The target is a beta-lactamase hydrolase-like protein phosphatase-like domain-containing protein from Cyanobacteriota.

Target sequence: MDNTIALSPEFTIAGQITPEQLKTAKQEGYQAVLNLRVPGEQGFLDDEENQAKNAGLNYVNIPVSPSSISEVAPEVIQQLETLPKPVLVHCGSALRAGVMVLAYRGTREGKSAEELFNEARNAGFTVLDSKPPMKQFVEDYIANYRS

Starting minibinder sequence: MEKSIEEILEEFENEFLSKKGEDNSEVKKIVEKVLSRLKKFYPDKDKLDKLEEDIEEYIESKNPEIVKKIIKKNKGSPIYQAIRIILMIIDMWM

Predicted complex (target, then binder):
């Protein structure tokens, strides 16, 4: 799938998935879509849920914003755990998707945040180094989980 | 007419989310507006002016060391969590 980054065999991150991409996602092996965009956000596709269901995909939307991210992160983590894999995790630009997948993996894999960031860079998710507040969220989430 | 810090940040966030893709001058105007509204919770004009300067420098340069400076200087502030949320909104903008 074009304009995606496979962070692991189970989780591929993306910005906004097009209707064309949704039509073929099941054939490419994807089982679910987790949409982290806020309804009403610029570029939010109101018909995406119907399009995903018509393509045979499980669909969940959990709105993630900077003001809500700490509060809703446990719900996002639970969906990443329970949705059928592989999952397409998307937002507007992949930033929120990458943050949440790395936070999830940090709670499961026993890797340091630095190891997870290195693996993400090697997979092609490099933008987090230029986004220190979002990077700090991942670090803090993993540290608080382990305390 | 009295809005909480949380309500002010939600308005700020909604404004950014609806306008994503606009230039740095628009972002700076919105930041100035939000900090002006936070003044009643943190009425230290010199510190707020310095915070605004630092945030605008981050918007222009995209230098992550400026964010570290902002966090270090403002840890313990009554509006520290608001500052973190503002910085994350800017991250999503850029």

All structures and binding effects described here are computed, not measured.

The first mutant is L17A. Leu17, in the binder's first helix, rests against target Glu41 and shares a backbone hydrogen bond with target Gln42. Predicted affinity decreases. Ala17 keeps no steady contact, and binder Glu13 and Ile85 lose their packing against target Ser65 and Pro66, respectively. Leucine's reach probably helps seat this edge of the interface.

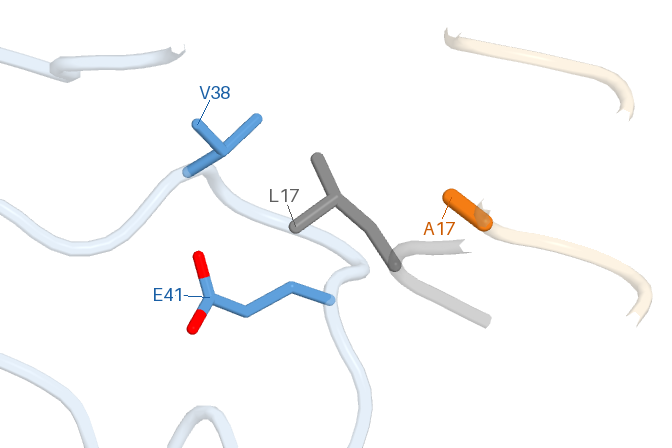
L17A beside target Val38 and Glu41, with the old side chain in gray, the new one in orange and target residues in blue. Only one of the repeated predictions is pictured each time, with dashes for its possible hydrogen bonds; the text goes by what most predictions agree on, which may be fewer bonds.

Next comes E13S+S18N+D91E. Binder Glu13 lies along target Ser65, Pro66 and Ser67 and hydrogen-bonds to both serines, while Ser18 only grazes target Gln42. Binder Asp91, in the fifth helix, contacts target Lys131 and Pro133, with a backbone hydrogen bond to the lysine. The mutant scores below the reference, the best design so far, which is still the starting sequence. Ser13 and Asn18 make only glancing contact, whereas Glu91 keeps the old contacts and adds a hydrogen bond to the backbone of target Met134. Losing the bonds to the serines is a plausible cause, though the three effects cannot be separated.

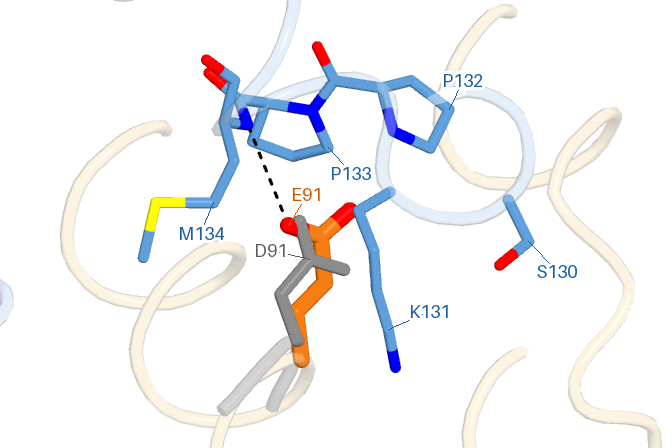
D91E with target residues Ser130 through Met134.

D91F changes only the binder residue that lies against target Lys131 and Pro133. Predicted binding is far weaker. No reliable bound structure emerges, so there are no new contacts to examine, but a rigid aromatic ring may be too large for this spot.

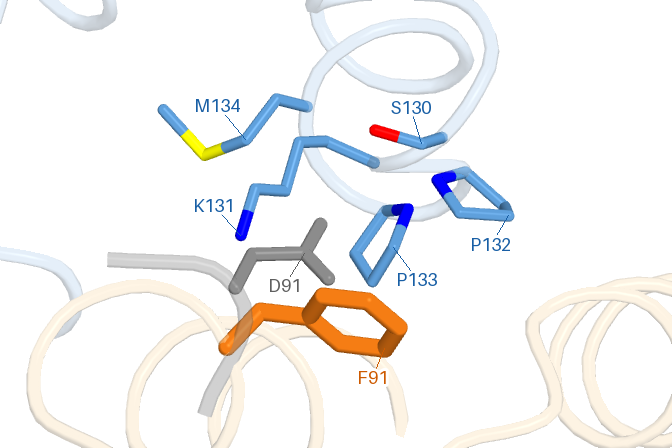
D91F with target residues Ser130 through Met134.

In E10D+L87M+M88F, binder Glu10 starts out brushing target Ser67, Leu87 rests on target Pro133, and Met88 reaches across target Pro66, Ile69, Pro133 and Met134. The combination is predicted to be very harmful, and its placement on the target is uncertain. Phenylalanine may be unable to follow a nonpolar surface that flexible methionine fits, but the other two substitutions could contribute.

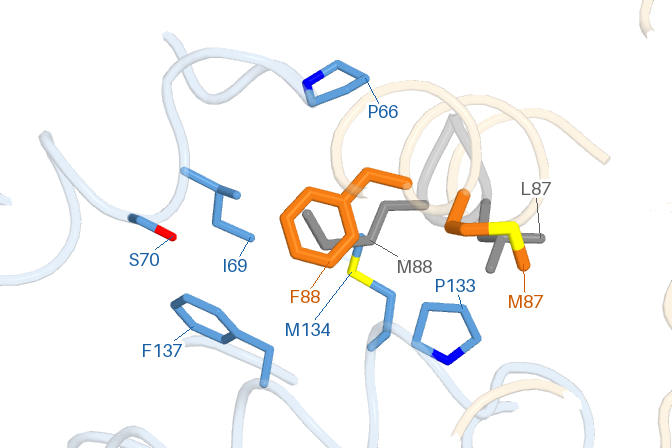
M88F and L87M near target Pro66, Ile69, Pro133, Met134 and Phe137.

I85Q+D91H+M92K alters three residues of the binder's fifth helix. Ile85 contacts target Pro66 and Ser67, Asp91 contacts Lys131 and Pro133, and Met92 contacts Pro66, Arg96 and Met134. Predicted affinity decreases sharply, again without a dependable model of the complex. Possible reasons include polar groups replacing nonpolar packing, a lysine repelled by target Arg96, and a ring at position 91.

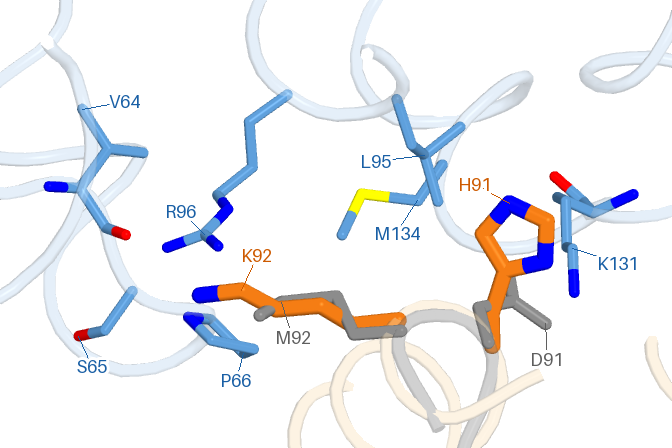
D91H and M92K laid onto the earlier design's pose, near target Pro66, Arg96, Lys131 and Met134.

M94D replaces the binder's terminal methionine, which only skims target Lys131. This is predicted to impair binding. Asp94 does form a salt bridge with Lys131, so the contacts alone do not explain the result. An exposed ion pair may gain little, since both charges are already well solvated by water.

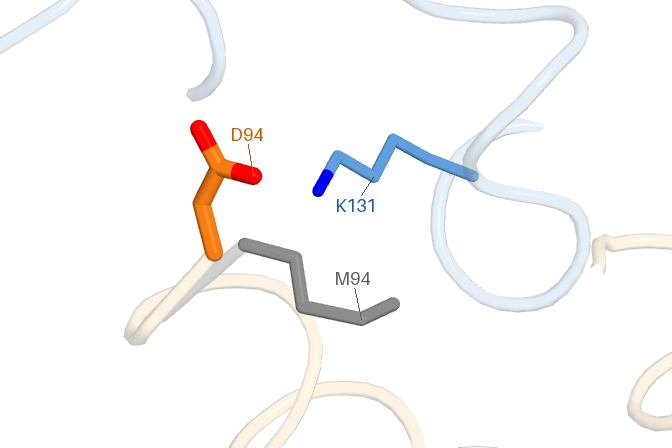
M94D beside target Lys131.

E13H replaces the binder glutamate that hydrogen-bonds to target Ser65 and Ser67. It scores below the reference. His13 lies against Ser65 and Pro66 but makes none of those bonds, and a new contact between binder Met88 and target Phe137 evidently does not compensate. The serine hydroxyls and nearby backbone seem better served by a carboxylate.

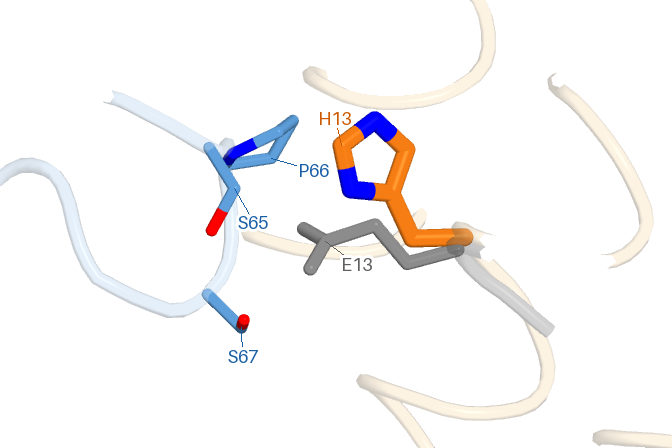
E13H with target Ser65, Pro66 and Ser67.

Now take I71M+D91A+M92I. Ile71, in the binder's fourth helix, has no steady target contact. Asp91 sits on target Lys131 and Pro133, and Met92 on Pro66, Arg96 and Met134. Predicted binding is stronger, and this mutant becomes the reference. Met71 reaches target Pro132, Pro133 and Gln136, Ala91 retains the backbone bond to Lys131, and Ile92 keeps the methionine's partners. Binder Met88 also gains target Phe137, and binder Trp93 gains Pro66. Wider nonpolar coverage and removal of a charge beside Pro133 may both help, but no single substitution can take the credit.

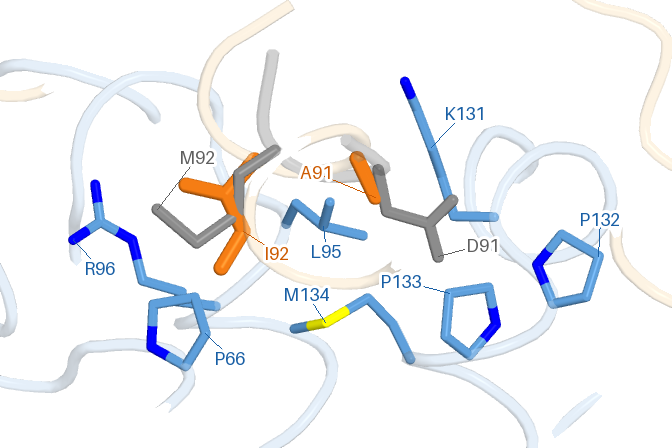
D91A and M92I near target Pro66, Arg96, Lys131, Pro133 and Met134.

S18K changes a binder serine that has no steady partner in the new reference. Predicted affinity increases, and the lysine is carried forward. Lys18 only grazes target Gly40, too little to explain the gain. Longer-range attraction to this acidic loop, or lysine's greater preference for helices, might contribute.

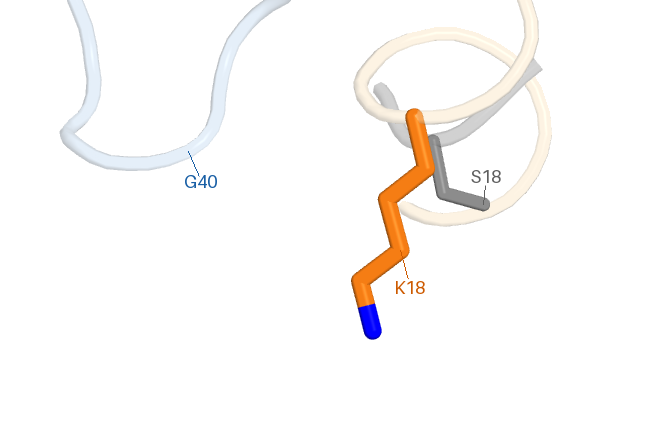
S18K beside target Gly40.

K68E reverses the charge of a binder residue resting on target Pro132. The substitution is predicted to be harmful. Glu68 still rests on that proline, while elsewhere binder Trp93 loses contact with target Ser65. The local contacts offer no clear reason, though negative charge may be unwelcome here.

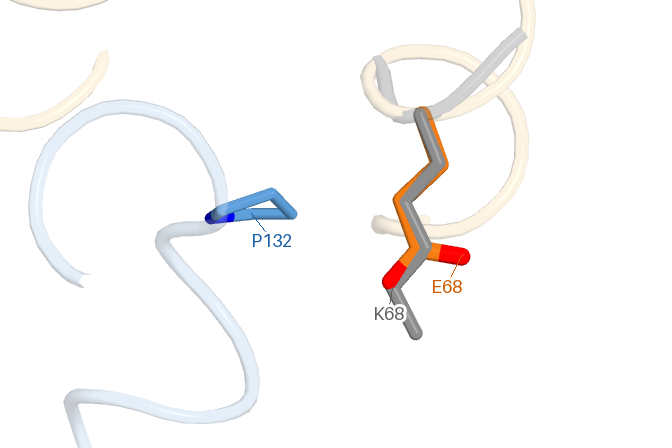
K68E beside target Pro132.

W93Y exchanges one aromatic residue for another. Binder Trp93 hydrogen-bonds to target Glu41 and lies against Glu41, Ser65 and Pro66. The mutant scores far below the reference. Tyr93 still touches Glu41 and Pro66 but loses the hydrogen bond and the Ser65 contact, and binder Glu13 no longer packs against target Ser67. Tryptophan's broad indole ring, with its NH donor, probably provides a fit that tyrosine cannot match.

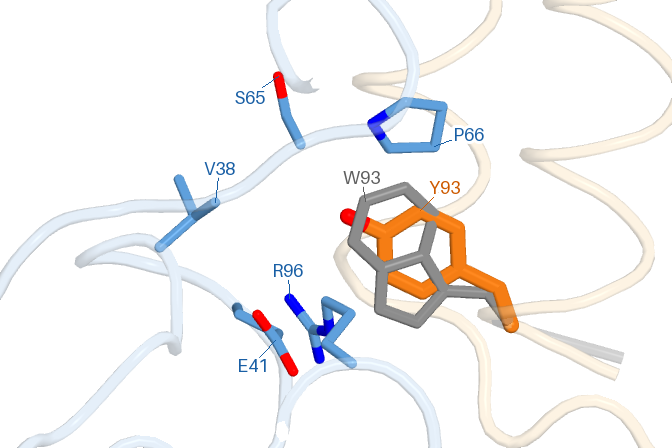
W93Y with target Val38, Glu41, Ser65, Pro66 and Arg96.

R84M removes a binder arginine that forms a salt bridge with target Asp140. It is predicted to improve binding and joins the reference. Met84 settles against target Pro133, already contacted by binder Val67, Met71, Leu87 and Met88. Extending this nonpolar cluster appears to be worth more than the ion pair.

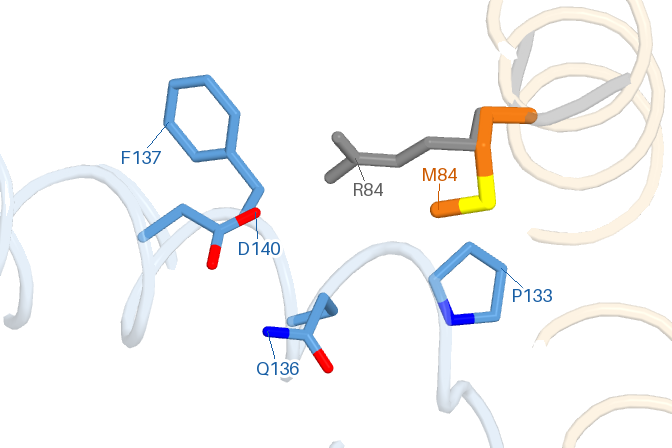
R84M with target Pro133, Gln136, Phe137 and Asp140.

W93Y is now tried in the Met84 background, where binder Trp93 contacts target Arg96 as well as Glu41, Ser65 and Pro66. Predicted binding is again much weaker. Tyr93 keeps only its packing on Glu41 and Pro66. Hydrogen bonds from binder Glu13 to target Ser65 and from binder Leu17 to target Gln42 also disappear, suggesting that the tryptophan helps hold the first helix in position.

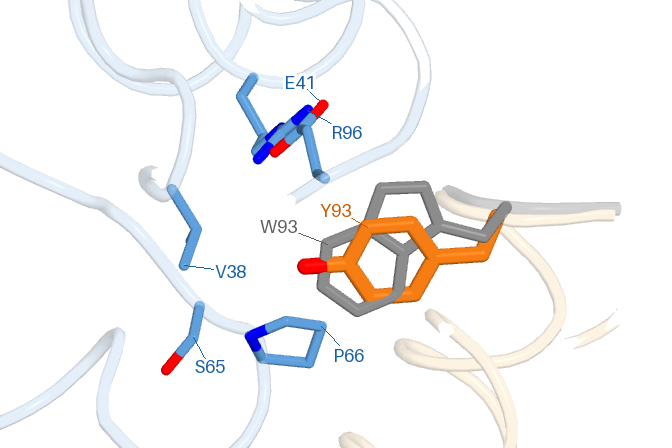
W93Y in the Met84 background, with target Val38, Glu41, Ser65, Pro66 and Arg96.

I89T replaces a binder isoleucine that leans on target Pro66. The change is predicted to be helpful and is kept. Thr89 only just reaches the proline, so added contact is not the explanation. A smaller side chain might let its neighbors settle more closely.

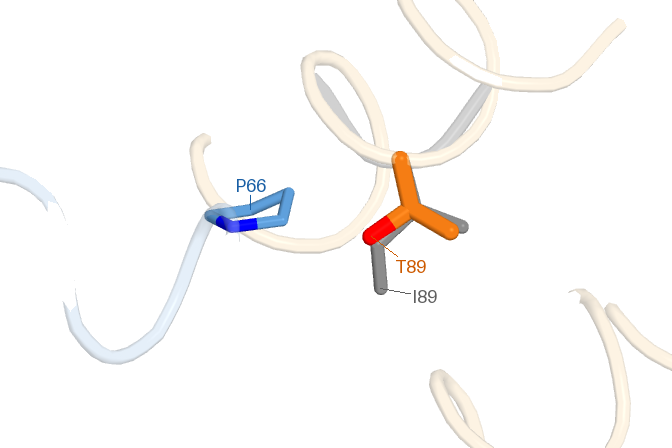
I89T beside target Pro66.

E13D shortens the binder glutamate, which in this reference lies against target Pro66 and Ser67 and hydrogen-bonds to the latter's side chain and backbone. The substitution is predicted to be harmless, with no clear gain, so Glu13 stays. Asp13 keeps these interactions and adds a bond to target Ser65, while binder Trp93 loses its hold on target Glu41 and binder Met88 loses target Phe137. The gains and losses may roughly cancel.

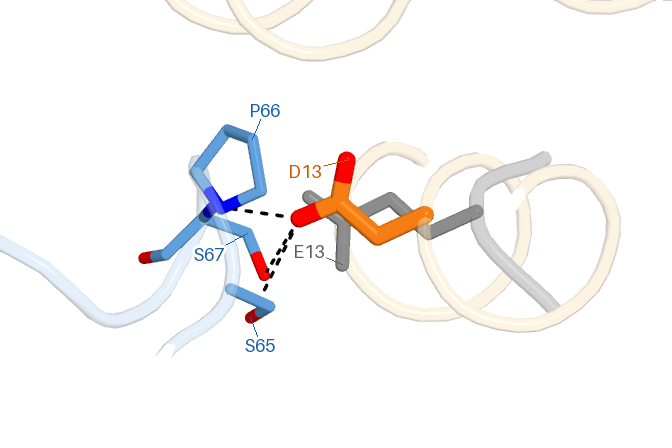
E13D with target Ser65, Pro66 and Ser67.

The best design overall carries S18K+I71M+R84M+I89T+D91A+M92I. Its predicted binding is far stronger than that of the starting design, and its interface is modelled with confidence.

Final sequence: MEKSIEEILEEFENEFLKKKGEDNSEVKKIVEKVLSRLKKFYPDKDKLDKLEEDIEEYIESKNPEIVKKIMKKNKGSPIYQAIMIILMTIAIWM

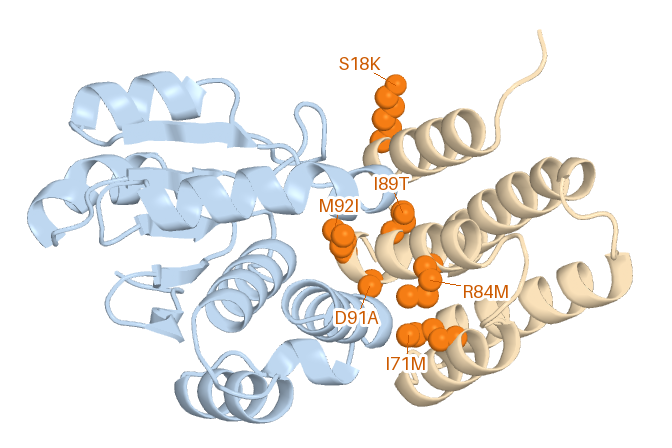
The final complex, with the target in pale blue, the binder in pale orange and side chains that differ from the start as orange spheres.

For this target, the predictions favor nonpolar coverage of two proline-containing patches. Binder Pro64, Val67, Met71, Met84 and Leu87 cover target Pro132 and Pro133, Ile85 and Ile92 cover target Pro66, and Met88 spans both patches. Beside these, the predictions favor tryptophan at binder position 93 and leucine at 17 against target Glu41, and a carboxylate of either length at 13 for the target's serines. Alanine at 91 fits while preserving the backbone bond to target Lys131. Lysine is preferred at 18 and 68, and threonine at 89, for less evident reasons.

The predictions argue against tyrosine at 93, phenylalanine at 91, histidine at 13, alanine at 17 and added acids at 68 or 94. Phenylalanine at 88 and polar residues at 85 and 92 are also suspect, although they appear only in combinations. Salt bridges are a poor guide here: predicted binding weakens when one is added at position 94 and strengthens when the one at 84 gives way to nonpolar packing.